Interviewer: The target is a bacterial HicB family antitoxin from a type II toxin-antitoxin system: MNTMTYNGYHARIEFDAEDEVFFGKIAGISDVIGFHGDSVAELKKAFHEAVDDYLETCRKIGKEPQRPYSGKMMFRVAPEVHRRAALAAELSGKSLNQWAEEVLEEAADHFAEARLSA

The starting nanobody is: QLQLQESGPGLVKPSETLSLTCTVSGGSVSGRYDWWGWIRQPPGKGLEWIGDIHYSGNTNYNPSLENRVTISVDTSKNQFSLKLSSVTAADTAVYYCARLHGPPSDGGPSLVRGQGTLVTVSS

Computed backbone of the complex, before any changes:
């Protein structure tokens, strides 16, 4: 959809059903940072300003800014699931990270088809 | 115009809990894109972020303080609050409440800060 990117951040344009308006937000972080505009050009400018403002505010107050899609993920799983994943990775000649990345990629790539096959 | 005002005791005894309330006017604490928070400035030092909260209840806390900090929001009173337990003299500072993140009003920065209140920890 919209692929606006700035300073390592990505924009996503959404419809806010409660306020019945279009808003942009910074994608892929848990901090909800929004912006708005009446045109594509205005939205792009507002996005850049929102990113700059977010980073500057974090710097001023000593808060570590969140970054989207770092490639670092943490999961809390049942110990048995952890054991089976670790074993599967070992038997496949892969690190747990390599094995998990492949599994996650396959699952993500086929998400829509899995839903339809239920 | 969005305004924030701190309230609470200016003197707290060591080992007790520092408790402050921020009253928001000219806007709502229930803003979908707003994060409400606390920062402090010890004498002669820079600003230190304490934590922030979204009206949904999600919080972020400074790791150095997280064991002693609770931030909460009361949407019915349009307020949010700070409790910092087990205080020592090192917690003496000017405390500010703020909207730390949110859509900028009139194109200005998203940070909107109260006047600040000095809290002294002393026996």
């Amino acid at each position: 959809m919209n692929t606006m990117t700035y300073n390592g951040y990505h924009a996503r344009i959404e419809f806010d059903a409660e306020d019945e308006v279009f808003f942009g937000k910074i994608a892929g972080i848990s901090d909800v940072i929004g912006f708005h505009g009446d045109s594509v050009a205005e939205l792009k400018k507002a996005f850049h300003e929102a990113v700059d403002d977010y980073l500057e505010t974090c710097r001023k107050i000593g808060k570590e800014p969140q970054r989207p899609y770092s490639g670092k993920m943490m999961f809390r799983v049942a110990p048995e699931v952890h054991r089976r994943a670790a074993l599967a990775a070992e038997l496949s000649g892969k690190s747990l990270n390599q094995w998990a990345e492949e599994v996650l990629e396959e699952a993500a790539d086929h998400f829509a088809e899995a839903r339809l096959s239920a | 115009q969005l305004q924030l005002q701190e309230s609470g005791p200016g003197l707290v005894k060591p080992s007790e809990t520092l408790s402050l309330t921020c009253t928001v006017s000219g806007g709502s604490v229930s803003g979908r894109y707003d994060w409400w928070g606390w920062i402090r400035q010890p004498p002669g030092k820079g600003l230190e972020w304490i934590g922030d909260i979204h009206y949904s209840g999600n919080t972020n806390y400074n790791p150095s303080l997280e064991n002693r900090v609770t931030i909460s929001v009361d949407t019915s009173k349009n307020q949010f609050s700070l409790k910092l337990s087990s205080v020592t003299a090192a917690d003496t500072a000017v405390y500010y409440c703020a909207r730390l993140h949110g859509p900028p009003s009139d194109g200005g920065p998203s940070l909107v800060r109260g006047q600040g209140t000095l809290v002294t920890v002393s026996s």

Designer: All structures and binding effects here are computed predictions, not measurements.

Interviewer: Numbering each chain sequentially, how does the nanobody fare with H101L and P109L in CDR3?

Designer: It underperforms in silico. His101 rests against the target's Ile33, Tyr54 and Thr57 and hydrogen-bonds to its Lys63, while Pro109 only grazes target Asp53. Losing the histidine is the likelier cause, but the swaps come together and the mutant cannot be placed reliably.

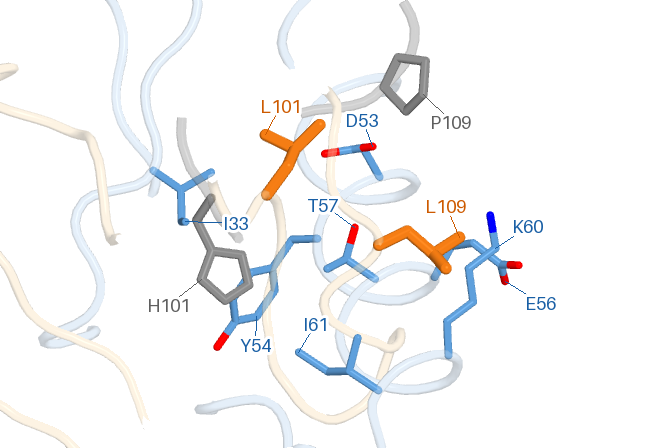
H101L and P109L overlaid on the earlier pose near target Tyr54 and Thr57, with old side chains gray, new ones orange and target residues blue. Only one of the repeated predictions is pictured each time, with dashes for its possible hydrogen bonds; the discussion ignores those that don't recur across predictions.

Interviewer: What about R32K in CDR1 with N60D in CDR2?

Designer: That is a predicted loss. Arg32 forms a salt bridge with target Asp16, and Asn60 hydrogen-bonds to target Asp31. The new contacts are uncertain, but lysine has less reach, and Asp60 may repel that neighbouring aspartate.

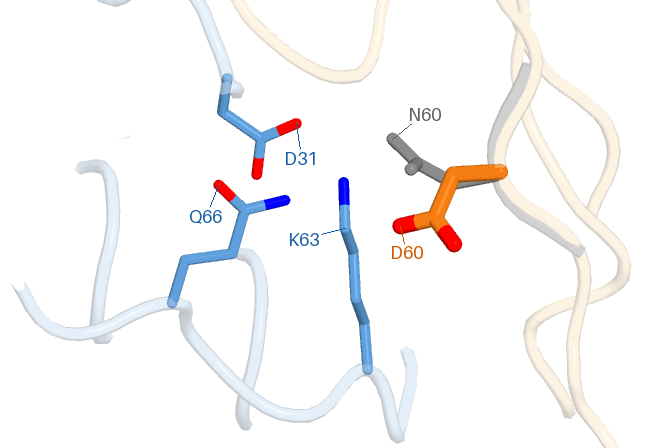
N60D overlaid on the earlier pose near target Asp31, Lys63 and Gln66.

Interviewer: And V29I in CDR1 with H101G?

Designer: This mutant is a poorer predicted binder, with no dependable pose. Val29 makes no consistent target contact, so suspicion again falls on removing the histidine ring.

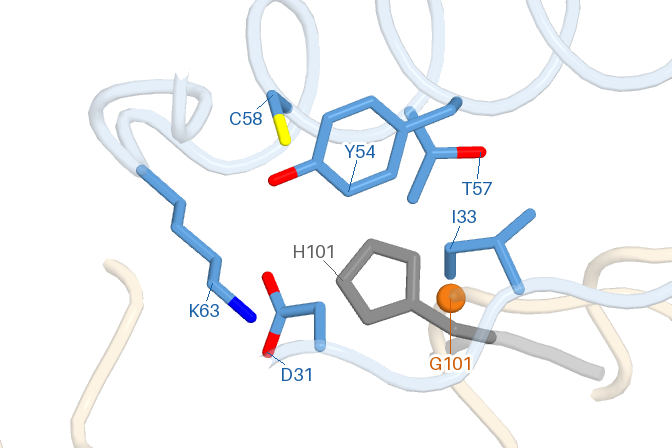
H101G overlaid on the earlier pose near target Ile33, Tyr54 and Thr57.

Interviewer: What do Y33F in CDR1 and G108E in CDR3 do?

Designer: They are predicted to boost binding, and the mutant becomes the running best. Phe33 keeps the tyrosine's packing against target Phe23, Val32 and Gly34 and adds His36, so this largely nonpolar patch seems not to need the hydroxyl. Glu108 brushes target Asp53, where glycine had no stable contact. The binder's Asn60 also gains a hydrogen bond to target Gln66, and its Pro104 settles against target Glu49 and Ala50. Neither swap can be credited alone.

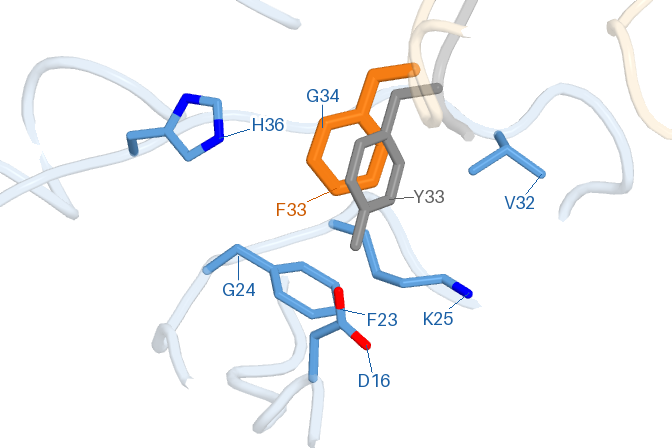
Y33F beside target Phe23, Val32, Gly34 and His36.

Interviewer: From there, what happens with R32V and F33W?

Designer: A large predicted loss, leaving no trustworthy pose. Valine cannot keep Arg32's salt bridge to target Asp16, and tryptophan may be too bulky for Phe33's site. Either could be responsible.

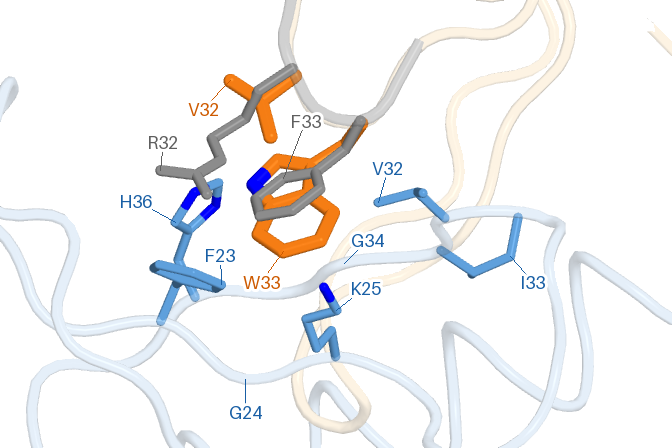
F33W and R32V overlaid on the earlier pose near target Phe23 and Val32.

Interviewer: How does H101K do alone?

Designer: It is predicted to diminish binding sharply, and this time position 101 is isolated. The mutant's placement is unclear, but a flexible, charged lysine probably cannot copy the ring's packing, and it may repel target Lys63, the histidine's hydrogen-bond partner.

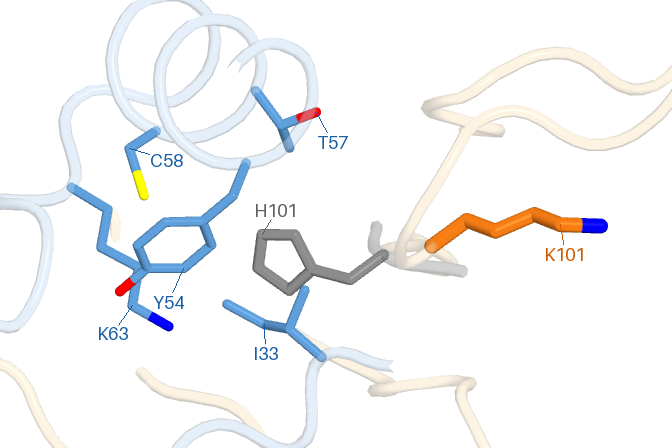
H101K beside target Ile33, Tyr54, Thr57 and Lys63.

Interviewer: What about G107T with P109L, both in CDR3?

Designer: The pair underperforms in silico. Position 107 has no lasting contact before or after, and Leu109 loses proline's light touch on target Asp53. The binder's Phe33 and Asn60 also let go of target His36 and Gln66, respectively. Replacing glycine and proline may reshape the loop.

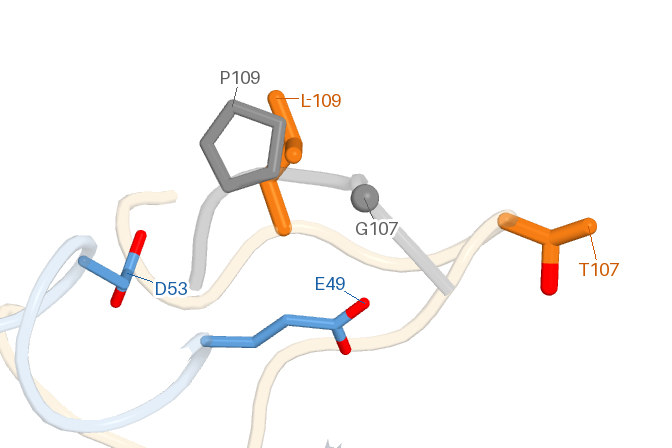
P109L and G107T with target Glu49 and Asp53.

Interviewer: And P104I, in the same loop?

Designer: It is predicted to be neutral and is not kept. Isoleucine stays against target Glu49 and trades Ala50 for Asp53, while the binder's Phe33 loses target His36. The exchange appears about even.

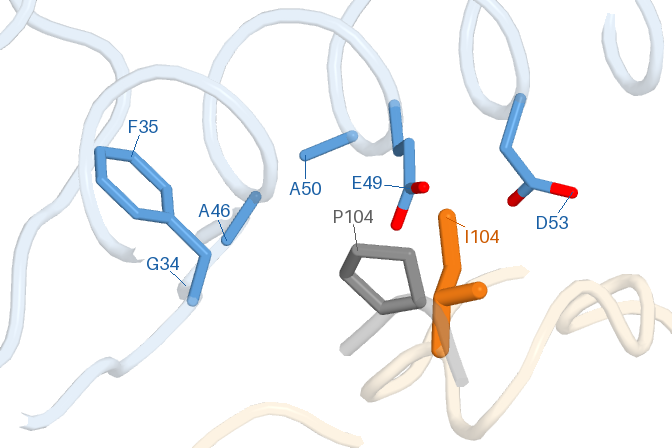
P104I beside target Glu49, Ala50 and Asp53.

Interviewer: What does P103L do next door?

Designer: Predicted binding is essentially unchanged, so proline stays. Pro103 skims target Gly34 and His36, whereas leucine packs against both and Phe35. The binder's Phe33 loses that same His36, which may cancel the benefit.

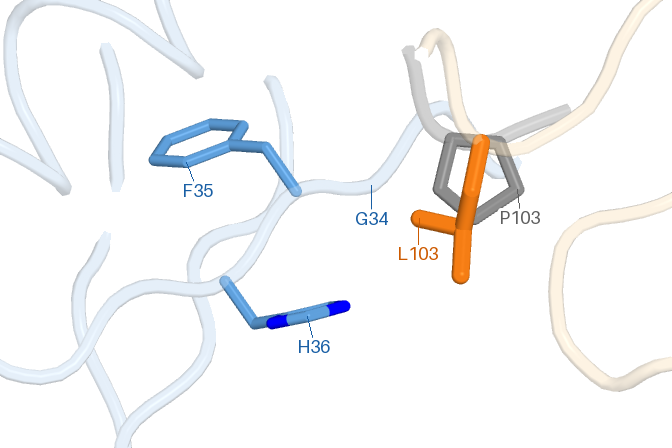
P103L beside target Gly34, Phe35 and His36.

Interviewer: How about F33L with G102E in CDR3?

Designer: That is a far poorer predicted binder, and its pose is unresolved. Leucine lacks Phe33's flat aromatic face. Gly102 sits at the edge of target Asp53, where glutamate could add both crowding and repulsion. The two effects cannot be separated.

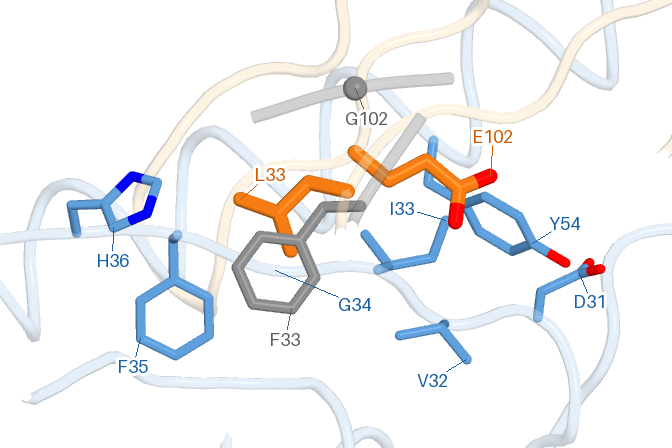
F33L and G102E overlaid on the earlier pose near target Val32, Gly34 and His36.

Interviewer: And D52W in CDR2 with E108H?

Designer: They are predicted to be strongly deleterious. Asp52 forms a salt bridge with target Lys63, despite lying near target Asp31, while Glu108 hardly meets the target. Without a reliable new pose, I can only suspect the lost bridge or tryptophan's bulk.

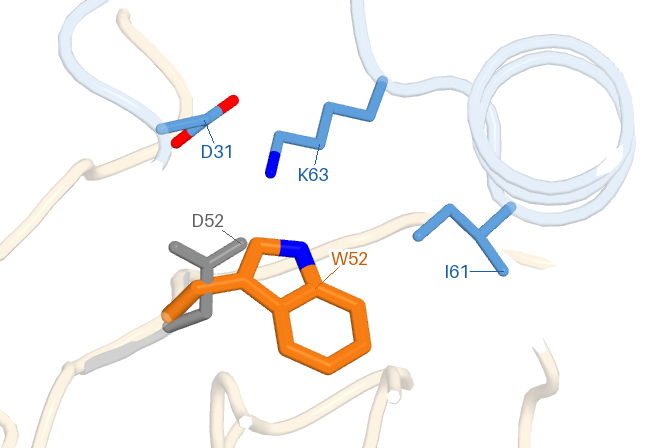
D52W overlaid on the earlier pose near target Asp31, Ile61 and Lys63.

Interviewer: What comes of W35I in CDR1 with L111F in CDR3?

Designer: This mutant outperforms the running best in silico and replaces it. Leu111 scarcely reaches target Thr57, but phenylalanine lies against both Thr57 and Ile61 on that helix. Ile35 keeps tryptophan's packing on target Val32, giving up a hydrogen bond to its backbone and contact with Asp31. The binder's His54 now meets Val32 too, although its Ser110 loses a backbone hydrogen bond to target Asp53. Better nonpolar packing plausibly outweighs the lost bonds.

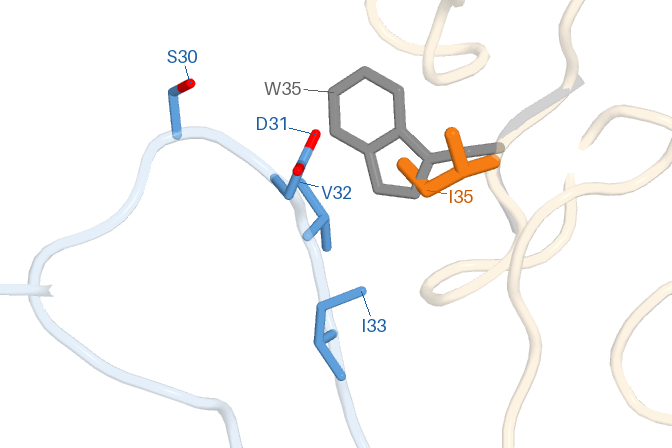
W35I beside target Ser30, Asp31 and Val32.

Interviewer: On that background, what does F33R do?

Designer: It brings a large predicted loss. Arginine abandons the ring's packing for salt bridges to target Asp16 and Asp19. The pose shifts, and the binder's Pro104 leaves target Glu49 and Ala50. The charge pairs apparently cannot substitute for the aromatic fit.

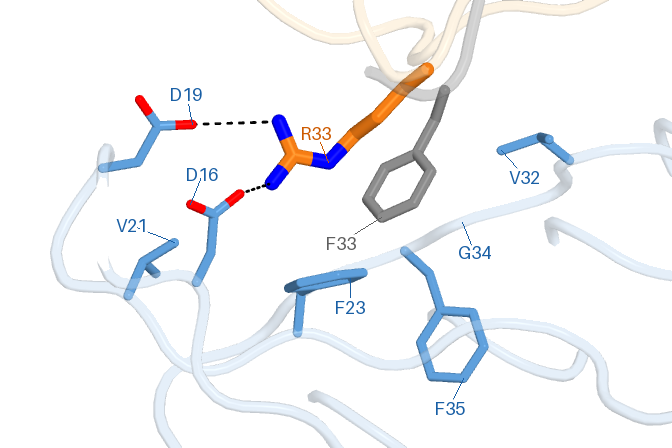
F33R with target Asp16, Asp19, Phe23 and Val32.

Interviewer: How does P104I fare on the current running best?

Designer: Here it is a predicted gain and is carried forward. Proline contacts target Phe35, Glu49 and Ala50, whereas isoleucine contacts Glu49 and Asp53. The binder's Pro103 loses target His36, but its Ser110 recovers the backbone hydrogen bond to Asp53. That bond was already present when this swap was neutral, which may explain the difference.

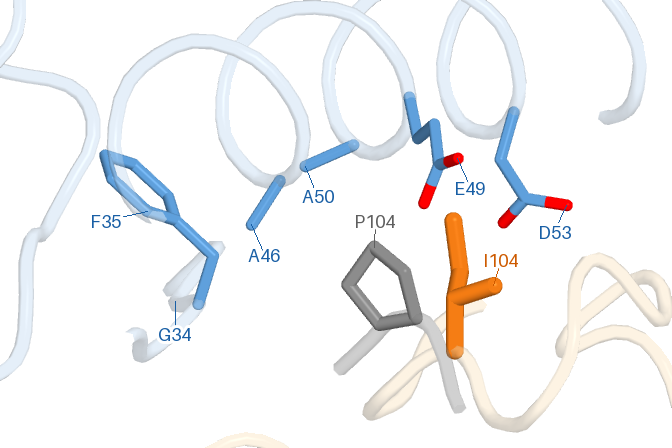
P104I beside target Phe35, Glu49, Ala50 and Asp53.

Interviewer: What about F111D?

Designer: It underperforms badly in silico. Aspartate gains a salt bridge to target Lys60, but sacrifices packing on Thr57 and Ile61 and sits near the like-charged Asp53. The binder's His101 also turns from target Thr57 and Lys63 toward Asp53. This stretch of helix seems to prefer a nonpolar partner at 111.

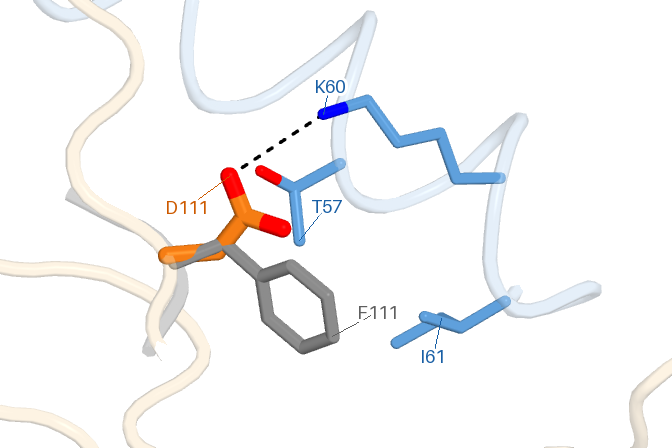
F111D beside target Thr57, Lys60 and Ile61.

Interviewer: And I35W, restoring the original residue?

Designer: The reversal is predicted to diminish binding, so isoleucine matters in its own right. Tryptophan regains target Asp31 and the hydrogen bond to Val32's backbone. However, the binder's His54 comes off Val32, and its Asn58 and Asn60 lose hydrogen bonds to the target's Ser30 backbone and Gln66, respectively. The smaller side chain probably lets CDR2 approach.

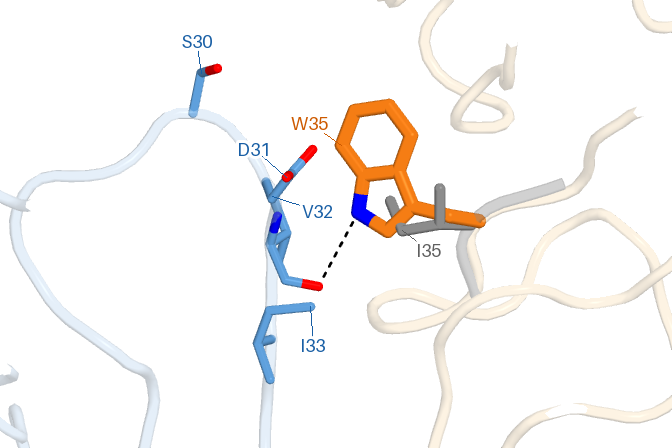
I35W beside target Ser30, Asp31 and Val32.

Interviewer: What does D52N do?

Designer: It is predicted to be neutral, and aspartate stays. The salt bridge gives way to hydrogen bonds with target Lys63 and Asp31. Relief from repulsion by Asp31 may offset the weaker attraction to the lysine.

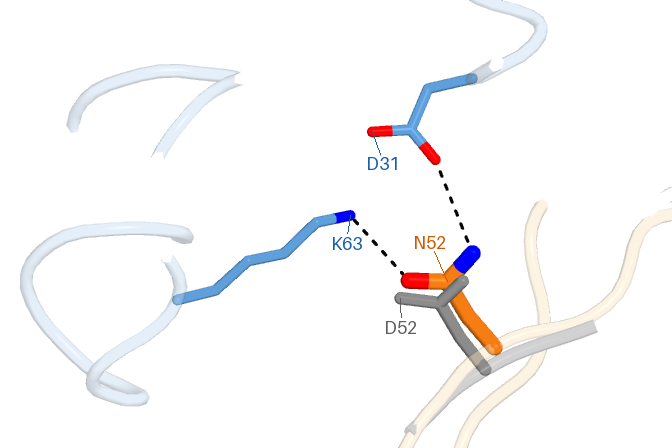
D52N beside target Asp31 and Lys63.

Interviewer: Which design is best overall?

Designer: The one carrying Y33F, W35I, P104I, G108E and L111F, a far better predicted binder than the start, with a confidently modelled interface: QLQLQESGPGLVKPSETLSLTCTVSGGSVSGRFDIWGWIRQPPGKGLEWIGDIHYSGNTNYNPSLENRVTISVDTSKNQFSLKLSSVTAADTAVYYCARLHGPISDGEPSFVRGQGTLVTVSS

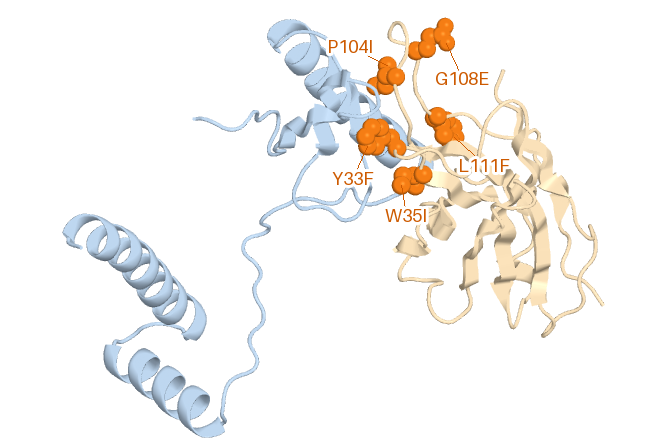
The final complex, with the target pale blue, the binder pale orange and side chains that differ from the start as orange spheres.

Interviewer: So what does this target want from a binder?

Designer: The predictions favor rings at the core: Phe33 against the target's Phe23, Val32 and Gly34; His101 against its Ile33, Tyr54 and Thr57, with a hydrogen bond to Lys63; and Phe111 over its Thr57 and Ile61. They prefer isoleucine to tryptophan at binder position 35 and, once Ile35 and Phe111 are present, isoleucine to proline at 104. The binder's Ile39, Trp49 and Leu100 also surround target Ile61, though no swap tests them.

Around that core, they favor a small polar partner for target Lys63 at position 52, either aspartate or asparagine. Keeping the binder's Arg32 and Asn60 opposite target Asp16 and Asp31 looks sensible, as does keeping its Gly102, Gly107 and Pro109, although that evidence comes only from paired swaps. They argue most clearly against trading the core rings for charged side chains, even when a new salt bridge forms.